Side-chain swaps in a minibinder against an Amphibacillus WXG100 protein

The binder covered a long, largely hydrophobic face of the target, formed by its helices and a connecting loop and bordered by charged and polar side chains. The target was a WXG100 family type VII secretion target from Amphibacillus, and the binder was a 90-residue minibinder with two helices. All structures and effects on binding here came from computer models, and none was measured.

Target sequence: MSLQIKVDPNLVESLLKKPQLIANDEMMQVITEIKGAGEALSDWKGEASKAHQTMQEKLLQTIGKNQRLMVEVLETLYYAIDQFEEKDEELSRQFKTTVEYYHNQ

Starting binder: DDDEDDDEDDDEDDEEDEKIEKVYKKYRKELAKTIEQAKETIKFIKKIINSPDDPSPEDVKIIKKMLRLLKRSLRLIRKFRDFYKEILDD

Predicted starting complex, target first:
């Protein structure tokens, strides 16, 4: 399966679509819903509330960092594909024959 | 002591492969940190839910929703990791 994405740009786009939805849509939706739930707790007071708020802030930072890294991973893959396409058609054929690395024809 | 100076001396002209490996290593490292922080947060939330002393029943419902959202985020993070391994794994 992953070997096929290295030789077909339409297949690469299809295979990258789901992880893009995870990074750009689903993770952002979860982040937004956690923030909204936190606002709904604004009337909750006390030591446990303060501890929960602190942990929620750390959680959002951690999830946000991961979401940004997912974007960076995707951008790095697209950049590598773009560089591969700018090189020689012969190099692209060699990679396709070896079925090893990067994608696109 | 200037520890910000991260000299990336791995520019050996296999630049594209090295960039992808570097980003993947960075993602795995941050993923491990995120999982550990999330586990600690989940343990804390479960203690709050099982201890009736502080939050109201209405607030417990909201806290349980946050627990489900945290678990969903971990599944998404792991699914992305597995996809990344599948793309690069040869």

Each step was made on the best design so far and compared with it, and swaps were carried forward only where stated. Target residues are always marked as such, and the rest belong to the binder.

Step 1 combined I62W with L76K, and predicted affinity was lower. In the second helix, L76 had rested against target I22, E26 and M27. Lysine kept only target E26, forming a salt bridge with it while R72 lost its own bridge to that glutamate. W62 touched the same residues as isoleucine. Giving up hydrophobic packing merely to relocate a salt bridge was a plausible cost, although neither swap was tried alone.

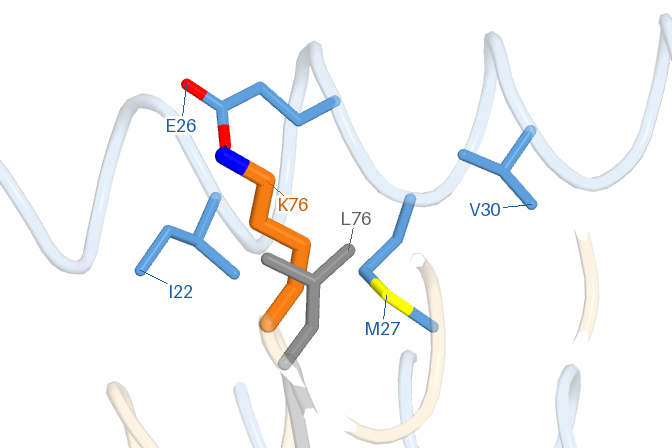
L76K, with the old side chain in gray, the new one in orange, and target I22, E26, M27 and V30 in blue. Only one of the repeated predictions is pictured each time, with dashes for its possible hydrogen bonds; the text follows the consensus of the predictions, so the two can differ.

In step 2, M66L and F80L were predicted to destabilize the complex severely. M66 had lain against target A37, H52 and Q56, and F80 had filled a hydrophobic patch made of target P19, I22, M70, V73 and L74. The variant could not be placed on the target with confidence, so there were no new contacts to interpret.

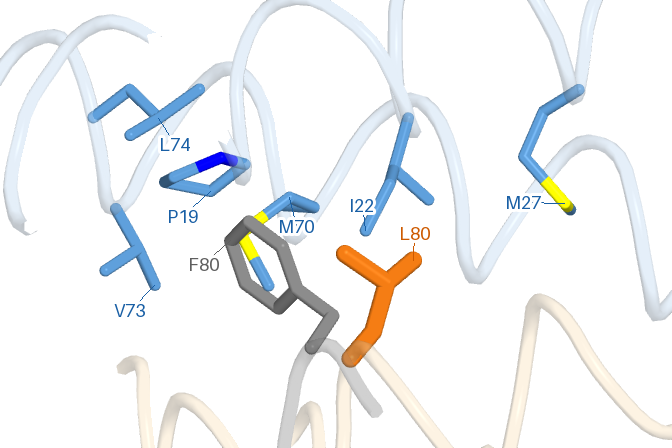
F80L among target P19, I22, M27, M70, V73 and L74.

Step 3, D59H with K79E, outperformed the starting design in silico, and both swaps were kept. Near the start of the second helix, D59 had touched only target L41. Histidine also reached target loop residues D43 and W44, hydrogen bonding to the aspartate. Farther along, E79 exchanged the lysine's contact with target I22 for a salt bridge to target K18. Either removing an acid near an acid or placing one beside a base could have helped.

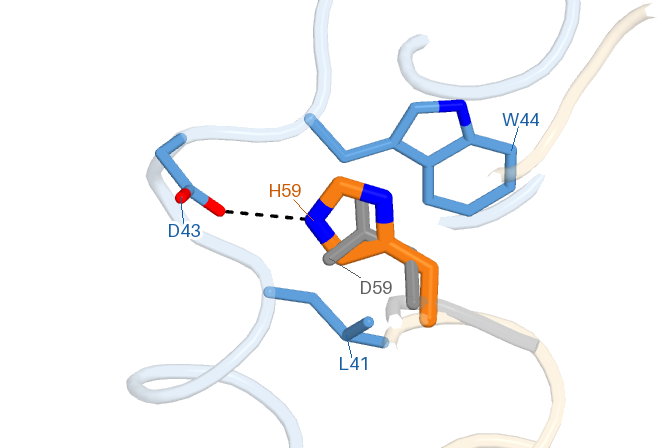
D59H beside target L41, D43 and W44.

I20D and I62L, in step 4, were computed to be unfavorable. In the first helix, I20 had leaned on target T76, whereas aspartate found no lasting partner. L62 held on to target A40 and L41 but lost target A37. A short, charged side chain is a poor substitute for nonpolar packing, though this step could not separate the two losses.

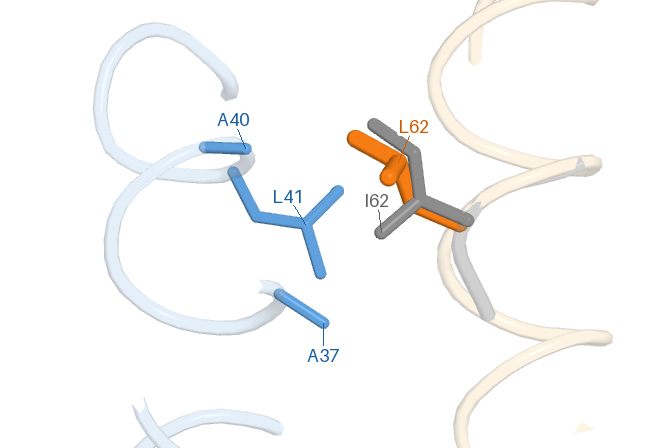
I62L with target A37, A40 and L41.

Step 5 tried F80L alone, which lowered predicted affinity. Leucine still met target P19, I22 and M70 but fell short of target V73 and L74. Elsewhere, some new packing appeared and the salt bridge from K26 to target E72 disappeared. The patch apparently needed the breadth of the phenyl ring, which spanned both target helices.

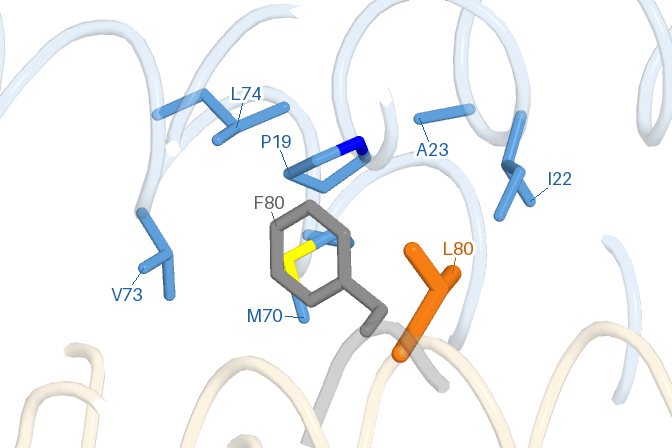
F80L surrounded by target P19, I22, A23, M70, V73 and L74.

Step 6 introduced I45Y, which was predicted to stabilize the complex and was carried forward. Isoleucine, late in the first helix, had only grazed target H52. Tyrosine both packed against that histidine and hydrogen bonded to it, while M66 lost touch with it. As a lone swap it earned the credit, probably because a long aromatic side chain with a hydroxyl suited a partner that was itself aromatic and polar.

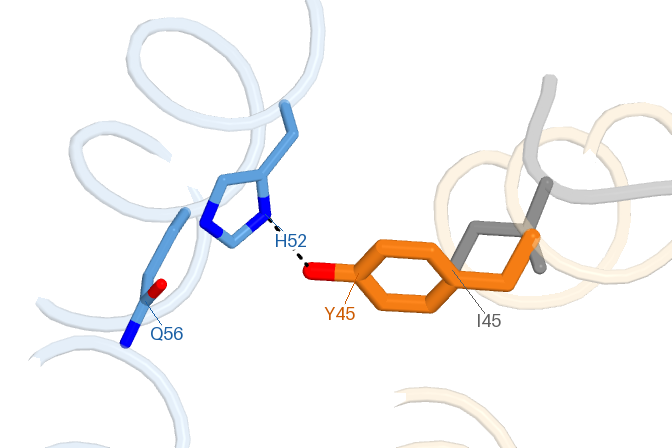
I45Y next to target H52 and Q56.

With E30T and Y84S in step 7, predicted affinity was higher, and both joined the best design so far. T30 gave up the glutamate's salt bridge to target K65, stayed against target K65 and L69, and gained a hydrogen bond to target N66. S84 lost the tyrosine's packing on target V73 and L77, but neighboring F83 gained target L74, and Y27 gained target L69. The new hydrogen bond or the repacking may have outweighed the losses, and neither swap can be credited alone.

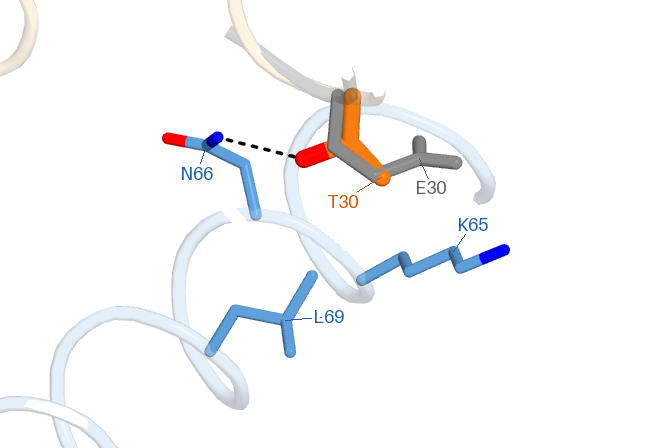
E30T near target K65, N66 and L69.

Step 8 paired Y27Q with I77F and underperformed in silico. Q27 retained the tyrosine's contacts with target L69 and V73 and added a hydrogen bond to target N66. F77 extended from target M27 to target I63, N66 and M70, while F80 lost target I22. These contacts did not readily explain the result, though crowding at 77 or the missing ring at 27 might have contributed.

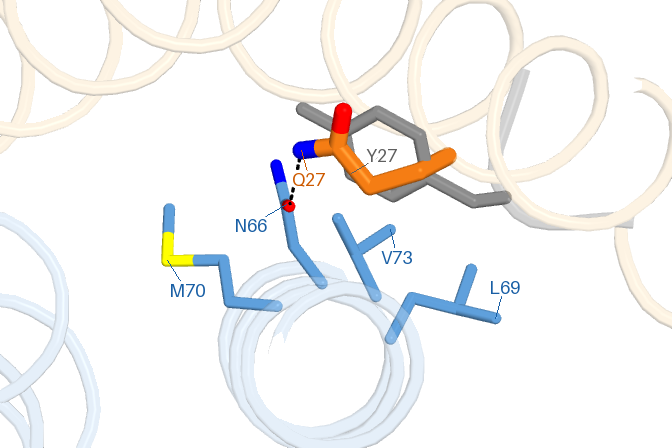
Y27Q alongside target N66, L69, M70 and V73.

S73N and K85E left predicted affinity about the same in step 9. Serine had made only glancing contact, while asparagine settled against target V30 and I63. Position 85 had no stable partner in either form. A polar amide presumably gained little from such nonpolar neighbors.

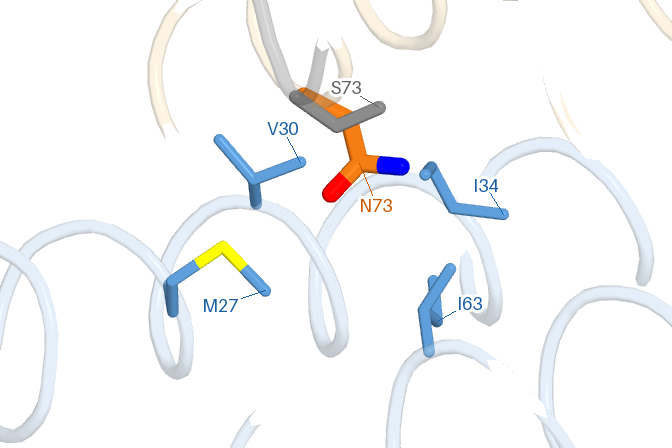
S73N facing target M27, V30, I34 and I63.

Step 10, L31V with R72K, was computed to be roughly neutral. Both leucine and valine merely brushed target N66. K72 stayed on target V30 but lost the arginine's salt bridge to target E26, which suggested that this bridge contributed little.

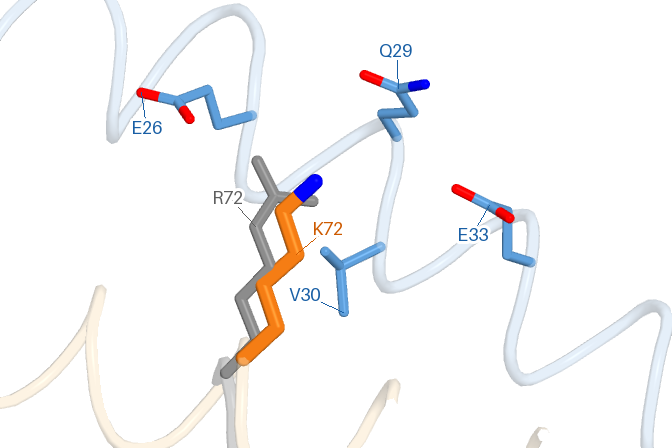
R72K with target E26, Q29, V30 and E33.

In step 11, T41Q and M66L performed on a par with the best design so far in silico. Q41 kept the threonine's contact with target M55 and hydrogen bonded to target Q56. L66 covered target I34 and A37, as methionine had, plus target G38. However, Q37 and L70 both came away from target L59, perhaps offsetting the gains. Leucine at 66 was tolerated here, so the severe result in step 2 may have depended on its pairing with F80L.

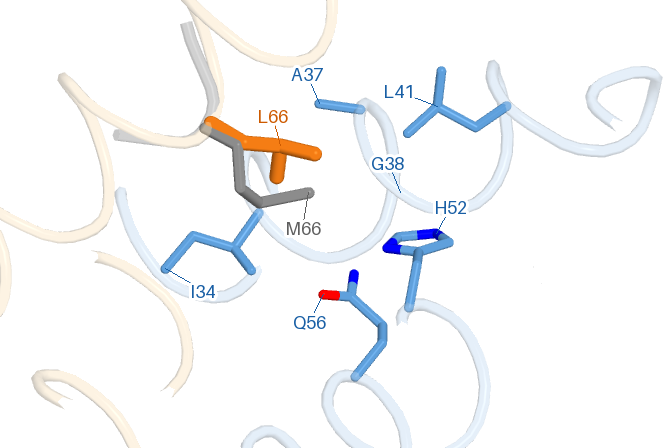
M66L amid target I34, A37, G38, L41, H52 and Q56.

Step 12 made the swap I20L, with no appreciable change in predicted affinity. Leucine kept target T76 and added target L77, but F83 lost that same target leucine. One hydrophobic contact seemed simply to have replaced another.

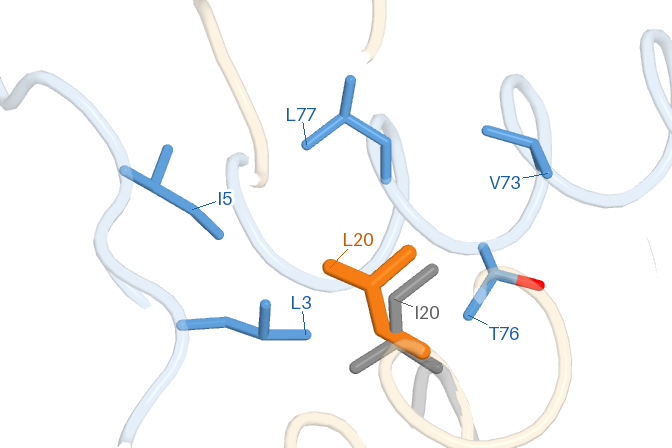
I20L near target L3, I5, V73, T76 and L77.

I62M, in step 13, was predicted neither to stabilize nor to destabilize the complex. Methionine lay on target A37, A40 and L41 just as isoleucine had, so its extra reach apparently found nothing new.

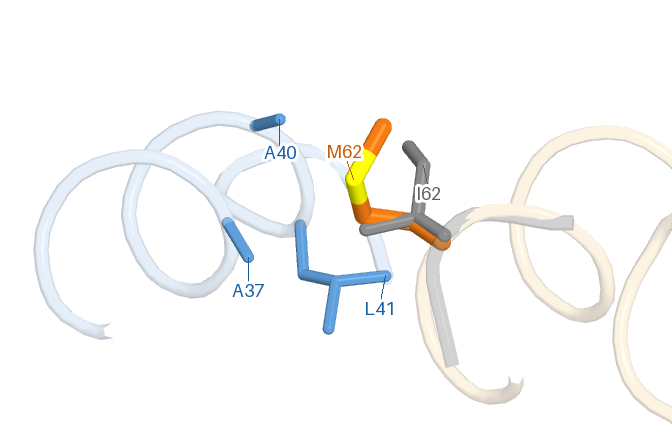
I62M against target A37, A40 and L41.

Step 14 combined I62M with S73W and was computed to be unfavorable. M62 lost target A37 this time, while W73 pressed on target M27, V30 and I63, which serine had scarcely reached. The hydrogen bond from T34 to the backbone of target T62 also disappeared. Since I62M alone had been neutral, tryptophan was the likelier cause, perhaps because it was too bulky for the space between the chains.

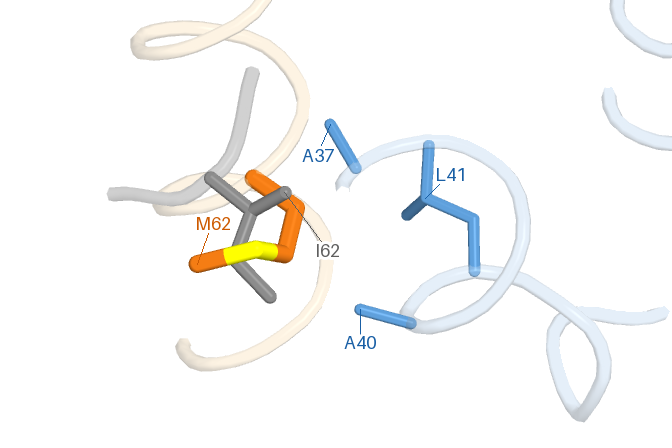
I62M shown with target A37, A40 and L41.

For I62L alone, in step 15, predicted affinity held about level. Leucine again kept target A40 and L41 and lost target A37. That pointed to I20D as the costly swap in step 4, with the caveat that the surrounding design had since changed.

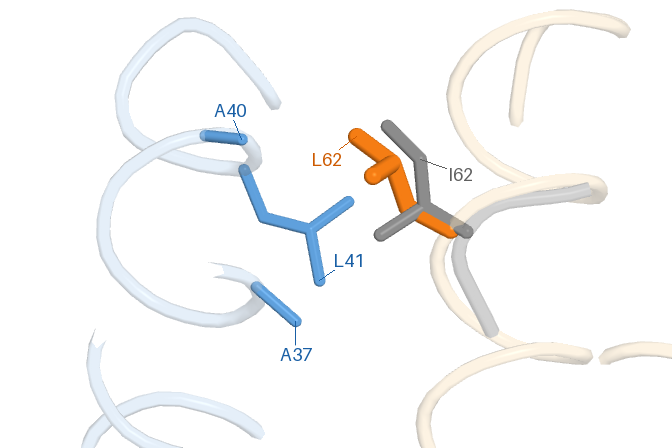
I62L beside target A37, A40 and L41.

Step 16, T34A, roughly matched the best design so far in silico. Alanine preserved the packing against target I63 and N66 but could not hydrogen bond to the backbone of target T62. That bond seemed dispensable, as can happen when a polar group must shed water to form one.

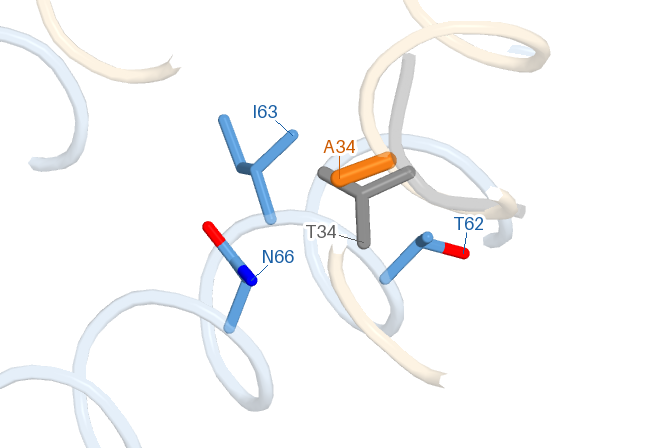
T34A next to target T62, I63 and N66.

The computed effect of I62Y in step 17 was negligible. Tyrosine remained on target A40 and L41 and let go of target A37. Tolerance of so large a ring suggested that position 62 had room around it.

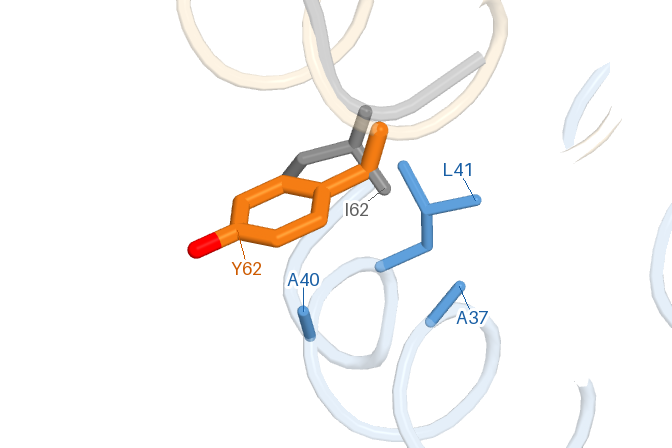
I62Y with target A37, A40 and L41.

Step 18 brought in Y27H and L70E, and predicted affinity was far lower. H27 kept target V73 but shifted from target L69 to target M70. E70 still touched target L59, now placing a carboxylate against a hydrocarbon side chain with no salt bridge to compensate. Burying that charge was a likely penalty, though the smaller, more polar ring at 27 may have shared the blame.

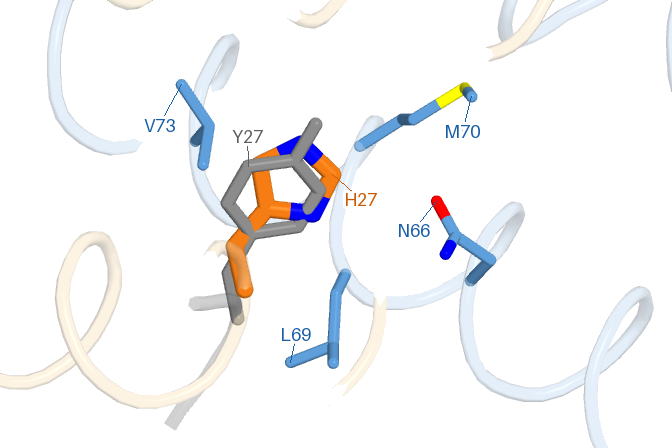
Y27H among target N66, L69, M70 and V73.

The best design overall was the one from step 7, carrying E30T, I45Y, D59H, K79E and Y84S. It far outperformed the starting binder in silico, and its interface was modelled with confidence.

Final binder: DDDEDDDEDDDEDDEEDEKIEKVYKKYRKTLAKTIEQAKETIKFYKKIINSPDDPSPEHVKIIKKMLRLLKRSLRLIREFRDFSKEILDD

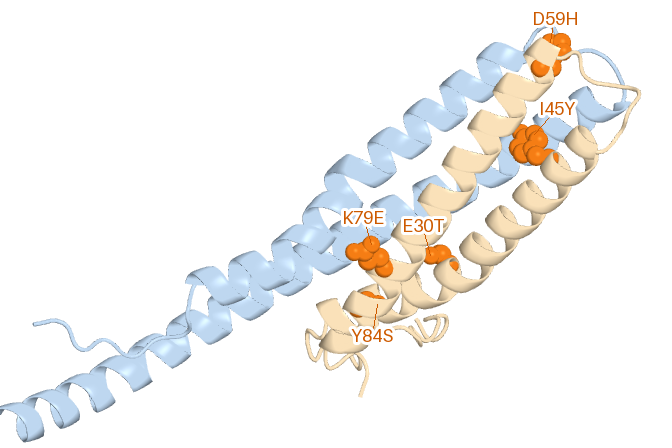
The whole final complex, with the target in pale blue, the binder in pale orange, and side chains that differ from the start as orange spheres.

Against this target, the predictions favored a long hydrophobic seam with well-placed polar groups beside it. The clearest preferences were phenylalanine at 80, spanning target P19, I22, M70, V73 and L74, and tyrosine at 45, packing and hydrogen bonding with target H52. Paired swaps suggested keeping nonpolar side chains at 20, 70 and 76, and possibly tyrosine at 27. They also supported, without isolating them, histidine at 59 by the target loop, glutamate at 79 near target K18 (although that salt bridge came and went), threonine at 30 by target N66, and serine at 84. F44, I48, I63, F83 and I87 extended the modelled seam but were never varied.

Position 62 accepted leucine, methionine or tyrosine, and the polar bonds made by T34 and R72 appeared optional. The predictions argued against shrinking F80 to leucine and, less directly, against putting charges on the hydrophobic seam or forcing a bulky ring into position 73 or perhaps 77.